The starting design is a 90-residue helical minibinder that lays its first two helices against an MmcQ/YjbR family DNA-binding protein from Bacillota.

Target sequence: MQEAPFSMKKPNIAKLVEFGFAEKDGAYTYETRIAQGQLQMTVTVSGGNAHARVIDPATGEEYVLHRTAGAVGAFVGMVRADHEAVLTEIAEACFEPDVFKSARAQEAISYVRAVYGSELEFLWKRFPGNAVWRREDTRKWYGVLLAVPERKLGIASDGTAEIIDLRADPGVLAALVDGERYFPGYHMNKKHWLTIRLNGSVSAEEIFCRIDESYRLAVK

Starting binder sequence: DDAEDIQELFMELLALSILNQTIVDEFLKEFMRLVEAETVVRHMIDFIEEHREEFPREIVDSLREIREASERGNYDRVIDILEELVEAQR

A model of the two together, with the target as the first chain:
Amino acid sequence: MQEAPFSMKKPNIAKLVEFGFAEKDGAYTYETRIAQGQLQMTVTVSGGNAHARVIDPATGEEYVLHRTAGAVGAFVGMVRADHEAVLTEIAEACFEPDVFKSARAQEAISYVRAVYGSELEFLWKRFPGNAVWRREDTRKWYGVLLAVPERKLGIASDGTAEIIDLRADPGVLAALVDGERYFPGYHMNKKHWLTIRLNGSVSAEEIFCRIDESYRLAVK
Amino acid sequence: DDAEDIQELFMELLALSILNQTIVDEFLKEFMRLVEAETVVRHMIDFIEEHREEFPREIVDSLREIREASERGNYDRVIDILEELVEAQR
């Protein structure tokens, strides 16, 4: 079972490494001391999940009283507090909302990371289904990734759509918008932004080309 | 252009409000269709004033200077003010 601070989140591998995690066989491991140095805590991230163990280094045995209902005392309380603080720090520094589930969204995220070195920014704590990419040099946004109710796109359905907003020249935008796969920019300036539905109807290669164009246009 | 820059900066400032998503979504439907900087600034000011209690005081306090700059056609100054507000909250 995933620890509470990591619920509904996924790891950012680069940030794990920056934080001090070491990679071994596809898993990332961080070790620290808690309870005034008396216990060793190990946090392991593998397969998108995080778990933690606490070991008494004098005996090599796992310490579990911090997880045991009814266990009380000043030392157990210190272990619980330190354990939670470590997990919370890692979750805040190295994990991000796990909002975007579609294959096309994941492909876009991987592409942008690989080609442009950009990570999603979740600017709106109250709206976790909204994230942006911006160019480091211009600080201009070149992509917005959203999870929105299908009704907001004019689709008569109770479902959720994943969409990507990208800059485009107005002539290109006018030619592409069809109300089915391509829409005027959702939440963005409709003259300079278009929206692509990430339901598989537009190929990953076409989306990548649109991302590249949007990046080129994000200047000033 | 100035209108687009102002729209994008206001999107960042909306992250600092406590408005619910429905109100924000309804506002953005019309706001993001605007193409002239003067109109964008006017709609932004009106929305912040309508929802004063849902925005940080620093943003509300900046409205007078933003309006004055817009009345002079100085949208570079409007953008500078908005950038300062965004940076102050990071």

All structures and binding outcomes described here are computed, and none has been measured.

The binder's helix 1 brings acidic side chains to a basic stretch of the target. Binder E4 forms a salt bridge with target R167, D5 with K140, E8 with both, and E12 with R134. On the same helix, Q7 hydrogen-bonds to target N189, M11 lies against target W124 and W141, and A15 also meets W124. From helix 2, binder Q21 and V24 rest on target F127, while L28 and M32 cover target H187 and D25 pairs with target K152. Most of these target residues lie in loops.

Each variant is made from, and compared with, the best design so far, called the reference.

## Variant 1: M11->L

The change M11->L, in binder helix 1, is expected to enhance affinity. Methionine lies against target W124 and W141, whereas leucine touches W141 and M188, and both make a backbone hydrogen bond to W124. The branched, less flexible leucine may settle more readily into this hydrophobic patch, at least in the present sequence. This variant becomes the reference.

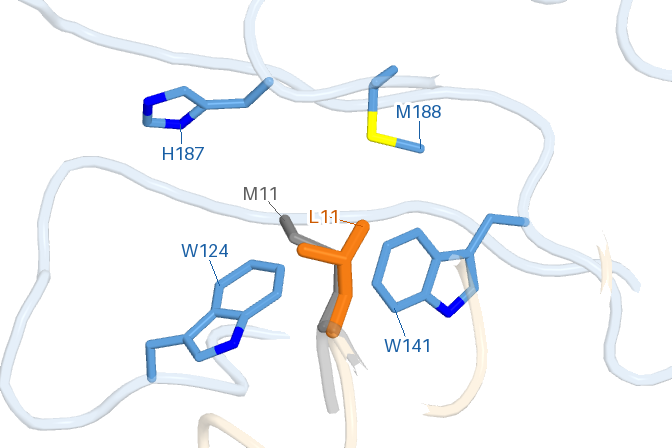
M11->L beside target W124, W141, H187 and M188, with the old side chain in gray, the new one in orange and target residues in blue. These views use one predicted model apiece and draw its polar contacts as dashes; a bond that most other predictions lack is treated as absent in the text.

## Variant 2: Q21->R

In helix 2, Q21->R is predicted to destabilize the complex severely. The glutamine rests against the ring of target F127, but with arginine the binder cannot be placed reliably. A longer, charged side chain may fit poorly here, although there are no dependable new contacts to confirm it. The reference keeps Q21.

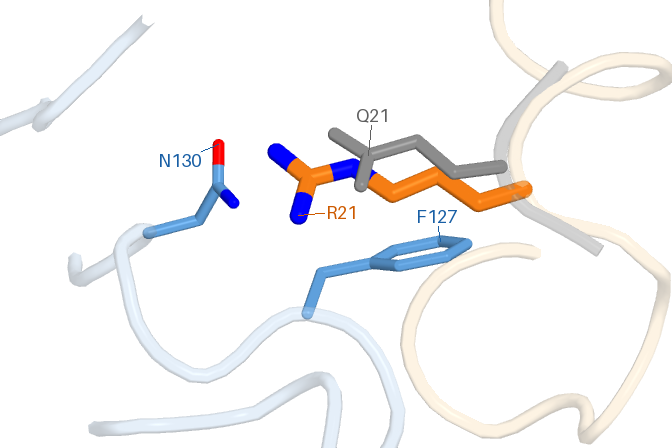
Q21->R near target F127 and N130, with the variant laid onto the reference's pose.

## Variant 3: S17->T and L19->M

Together, S17->T and L19->M, in the loop between helices 1 and 2, are expected to reduce affinity. Binder S17 grazes target R126, while threonine makes no lasting contact. Binder L19 has a backbone hydrogen bond to R126, while methionine only brushes R126 and F127. A looser hold on R126 could account for the result, but neither change can be blamed alone. Both are dropped.

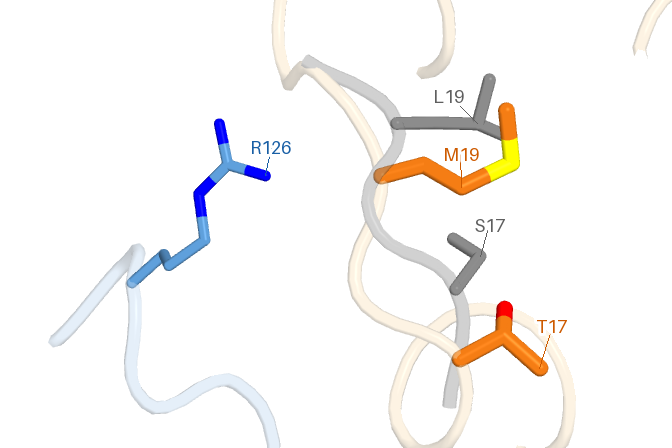
S17->T and L19->M beside target R126.

## Variant 4: M32->Y

The change M32->Y, late in helix 2, is expected to reduce affinity sharply. Methionine lies across target H187, M188 and N189, and its backbone hydrogen-bonds to that of target K190. The tyrosine variant has no trustworthy binding arrangement. Plausibly a flexible side chain can follow this target loop in a way that a rigid, bulky ring cannot. M32 stays.

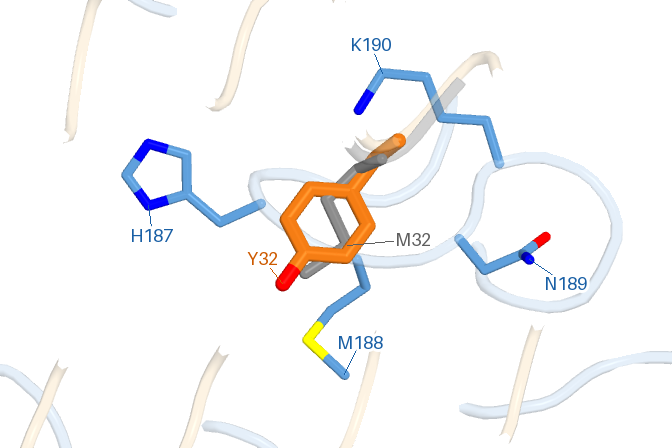
M32->Y with target H187, M188, N189 and K190.

## Variant 5: L34->R

With L34->R, in the loop after helix 2, the complex is predicted to be far less stable. Leucine only skims target N189, yet its replacement leaves the binder's position uncertain. So light a contact does not explain the size of the effect, and L34 may instead support the binder's own structure. The reference is unchanged.

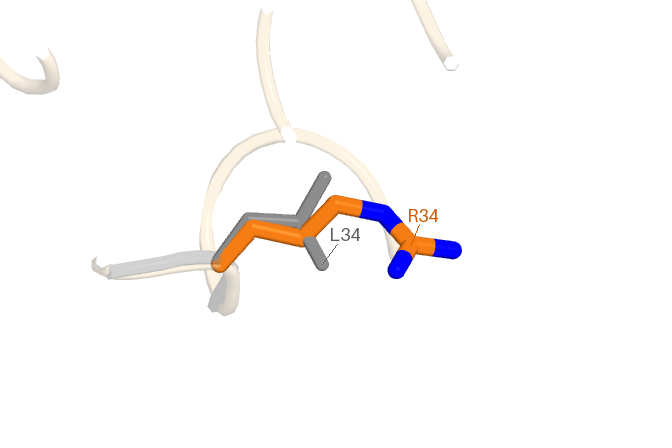
L34->R laid onto the reference's pose, with no target residue close enough to draw.

## Variant 6: L14->V

Back in helix 1, L14->V is predicted to stabilize the complex. Leucine makes only glancing contact with target W124, whereas valine sits against target F127. Elsewhere, binder E8 loses a hydrogen bond to target W193. The smaller side chain may let F127 nestle against the helix, outweighing that loss. V14 joins L11 in the new reference.

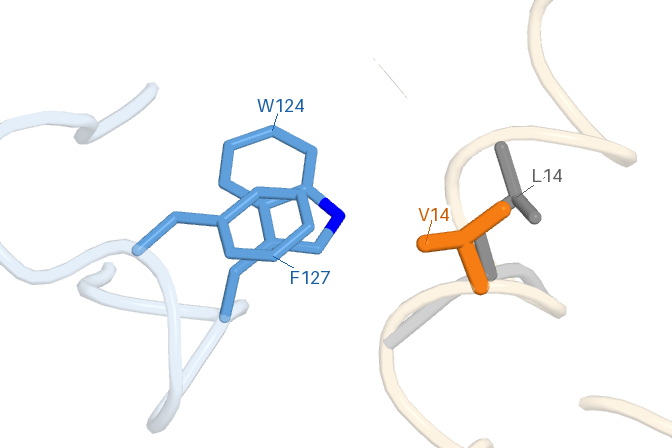
L14->V beside target W124 and F127.

## Variant 7: Q21->P

The helix 2 change Q21->P is expected to reduce affinity greatly. Proline keeps the contact with target F127 and adds one with W124, but helix 1 loses ground. Binder E4 parts from target N189, L11 loses its backbone hydrogen bond to W124, and V14 leaves F127. Proline restricts the backbone and lacks an amide hydrogen, so it may alter how the two helices sit on the target. It is not kept.

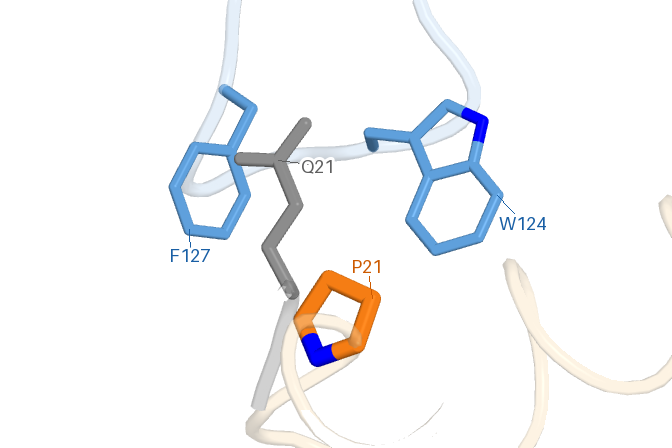
Q21->P near target W124 and F127, with the old binder laid onto the new pose.

## Variant 8: L19->I and V24->L

Pairing L19->I in the loop with V24->L in helix 2 is predicted to destabilize the complex. Locally little differs: position 19 still brushes target R126 and F127, and position 24 still rests on F127. Binder E8 regains its hydrogen bond to target W193, but V14 loses F127. The larger residue at 24 might nudge that ring away from V14, though its effect cannot be separated from that of I19. Neither change is carried forward.

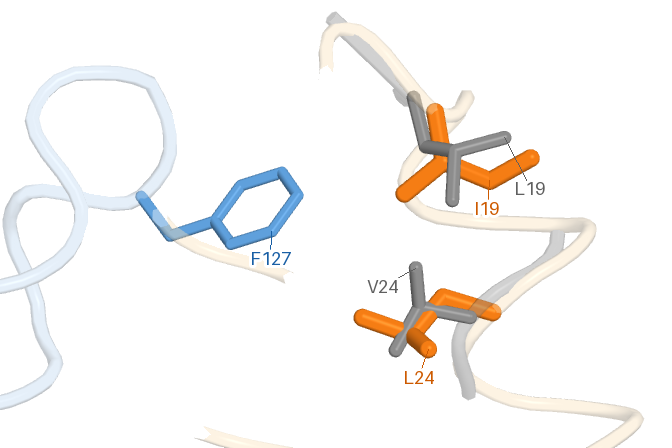
L19->I and V24->L around target F127.

## Variant 9: L19->Y

The loop change L19->Y is expected to lower affinity by a wide margin. Leucine lies at the fringe of target R126 and F127, and with tyrosine no reliable bound structure emerges. Those faint contacts say little about the cause, but the binder's loop may depend on leucine's particular shape. L19 remains.

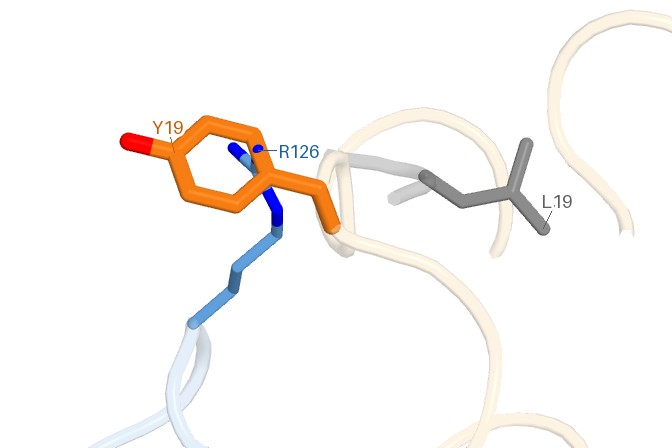
L19->Y near target R126, with the variant laid onto the reference's pose.

## Variant 10: Q21->R with V14 present

Made again on the reference that carries V14, Q21->R is still predicted to destabilize the complex severely. Glutamine's contact with target F127 once more gives way to an uncertain placement of the binder. The repetition suggests that the difficulty lies with arginine here, whether leucine or valine occupies position 14. The change is discarded.

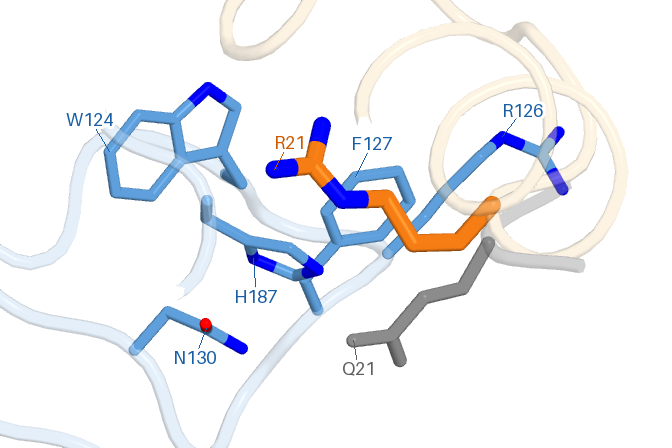
Q21->R laid onto the reference's pose, among target W124, R126, F127, N130 and H187.

## Variant 11: E8->L and A15->L

Two helix 1 changes, E8->L and A15->L, are together expected to reduce affinity steeply. In the reference, binder E8 forms salt bridges with target K140 and R167, and A15 fits against target L123 and W124. The variant cannot be positioned with confidence. Leucine at 8 cannot pair with those charges, and leucine at 15 may be too large for the space, so either or both could be responsible. E8 and A15 are retained.

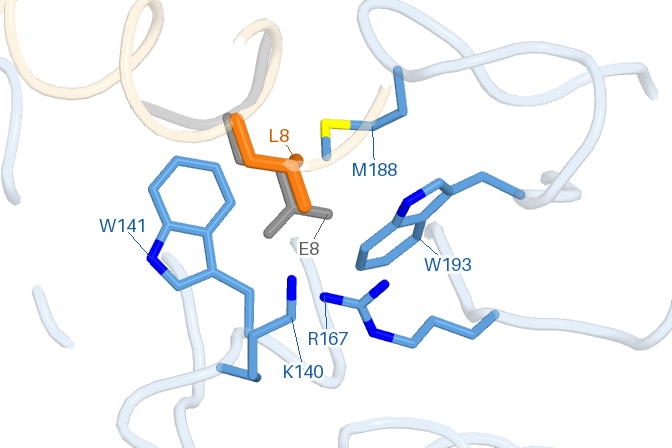
E8->L laid onto the reference's pose, near target K140, W141, R167, M188 and W193.

## Variant 12: I18->M and K29->D

Combining I18->M in the loop with K29->D in helix 2 is expected to enhance affinity. Isoleucine scarcely reaches target R126, whereas M18 makes a backbone hydrogen bond to it. K29 has no steady partner, whereas D29 hydrogen-bonds to target H187. Binder E4 also gains a salt bridge with target K140.

Trading a positive charge for a negative one probably suits this basic surface, but both positions gain contacts, so the credit belongs to the pair. Both enter the reference.

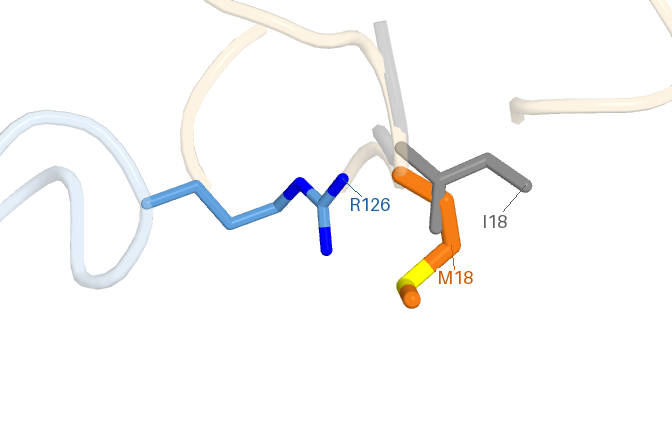
I18->M beside target R126.

## Variant 13: E12->D

Shortening a helix 1 acid through E12->D is predicted to destabilize the complex. Aspartate preserves the salt bridge with target R134 and still touches W141, but lacks glutamate's hydrogen bond to that tryptophan. Binder L11 gains contact with target W124, while V14 loses F127. Since the charge is the same, reach seems to matter, and aspartate's lower tendency to form helices may contribute. E12 stays.

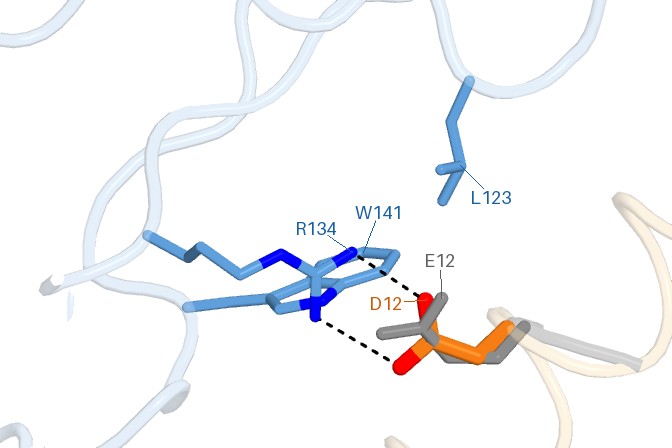
E12->D with target L123, R134 and W141.

## Variant 14: L11->M

The reversion L11->M is expected to leave affinity about the same. Methionine trades leucine's contact with target M188 for one with W124, keeping both the W141 contact and the backbone hydrogen bond to W124. Leucine's earlier advantage thus appears to depend on the surrounding sequence, which now includes V14, M18 and D29. The reference keeps L11.

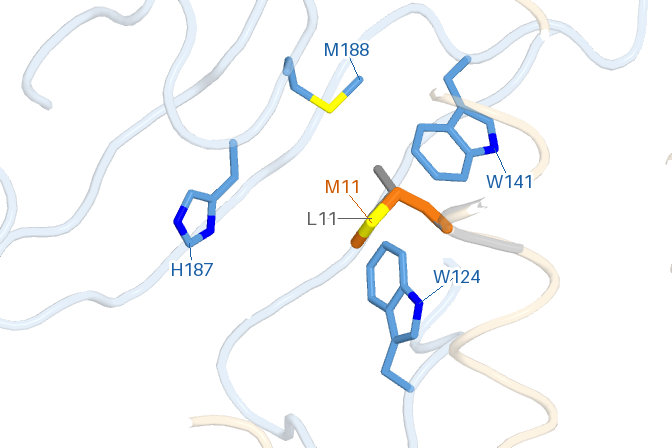
L11->M beside target W124, W141, H187 and M188.

## Variant 15: E8->N and L11->Y

With E8->N and L11->Y in helix 1, the predicted stability of the complex is essentially unchanged. Asparagine still touches target W141, but gives up glutamate's salt bridge to R167 and its hydrogen bond to the W141 backbone. Tyrosine spans target W124, W141 and M188 and retains the backbone hydrogen bond to W124.

Nearby, binder E4 loses its salt bridge to target K140, E12 loses its hydrogen bond to W141, and target L123 meets E12 instead of A15. Broader aromatic contact may offset the polar losses, though neither change is tested alone. The reference stands.

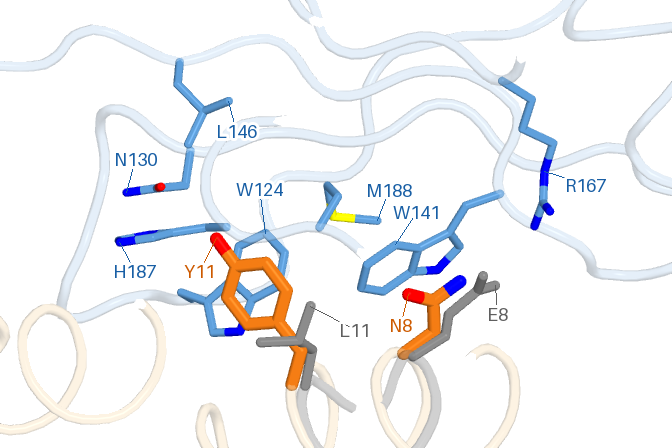
E8->N and L11->Y among target residues including W124, W141, R167 and M188.

## Variant 16: L34->T

In the loop after helix 2, L34->T is expected to reduce affinity substantially. Threonine, like leucine, only grazes target N189, so the differences lie elsewhere. Binder D25 gains a salt bridge to target K152 and a hydrogen bond to H187. Meanwhile binder D1 no longer rests on target H192, E4 loses its salt bridge to K140, and E8 loses its hydrogen bond to the W141 backbone. These distant shifts fit the idea that L34 helps position the binder's helices, and it is retained.

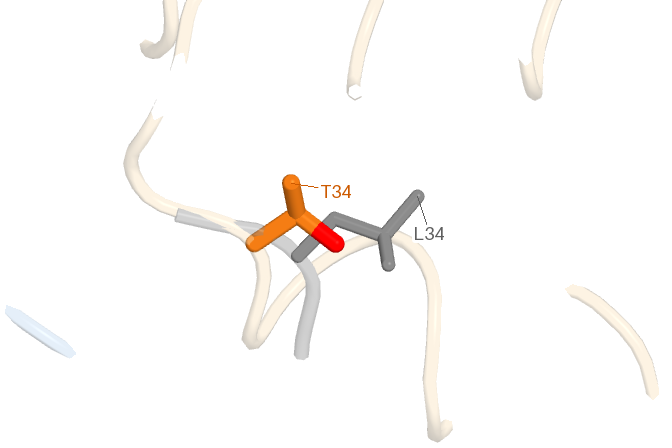
L34->T, with no target residue near enough to be shown.

## Variant 17: Q21->I and E87->L

Q21->I in helix 2, together with E87->L in helix 5, is predicted to destabilize the complex strongly. Isoleucine still lies against target F127, and position 87 has no steady target contact before or after. Binder D25 exchanges its close fit against target H187 for a hydrogen bond to it and a salt bridge to K152. Binder D29 loses its hydrogen bond to H187, and D1 its salt bridge to target K191. The other results at position 21 make isoleucine a suspect, but an effect of L87 on the fold cannot be excluded. Neither change is kept.

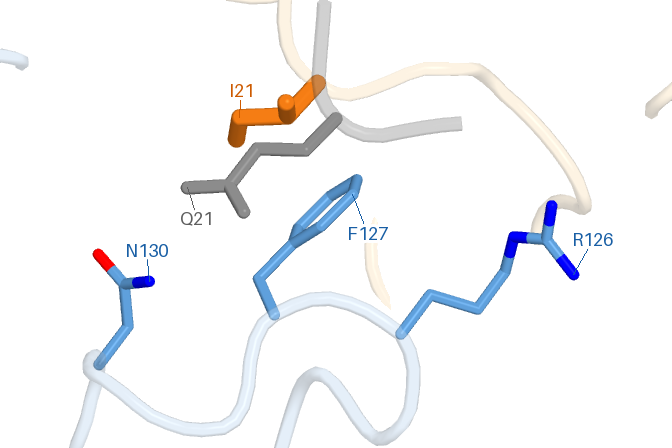
Q21->I near target R126, F127 and N130.

## The resulting design and what the target favors

The best design is variant 12, which carries M11->L, L14->V, I18->M and K29->D. It is expected to have much higher affinity than the starting design, and its interface is predicted with confidence.

Final binder sequence: DDAEDIQELFLELVALSMLNQTIVDEFLDEFMRLVEAETVVRHMIDFIEEHREEFPREIVDSLREIREASERGNYDRVIDILEELVEAQR

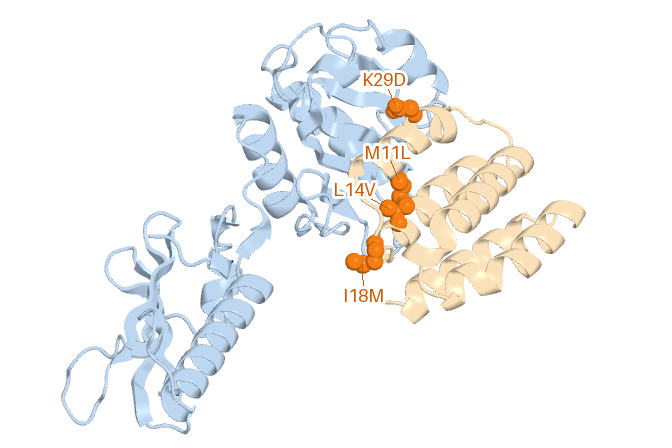
The whole final complex, with the target in pale blue, the binder in pale orange and the side chains that differ from the start as orange spheres.

The predictions favor a binder that meets this target's basic residues with acids in and just before helix 1. Binder D1 pairs with target K191, E4 with K140 and R167, D5 with K140, E8 with R167, and E12 with R134, while Q7 hydrogen-bonds to N189. At position 12, glutamate is preferred to the shorter aspartate. The charge at position 8 can be given up when asparagine comes with Y11, but leucines at 8 and 15 together fare badly.

Around target W124, W141 and F127, the predictions favor hydrophobic side chains of suitable size. Binder position 11 accepts leucine or methionine, and tyrosine alongside N8. Valine does better than leucine at 14, and the small A15 and V24 are best kept, although their enlargement is tested only in pairs. Along helix 2, binder D25, L28, D29 and a flexible M32 gather around target H187. In the preceding loop, M18 and L19 hold target R126 through backbone hydrogen bonds, with M18 and D29 favored as a pair.

The predictions argue against tyrosine at 32 and against replacing Q21, L19 or L34, since every variant that alters one of these falls behind its reference. L34 hardly meets the target at all, so a residue with little direct contact is not necessarily free to change.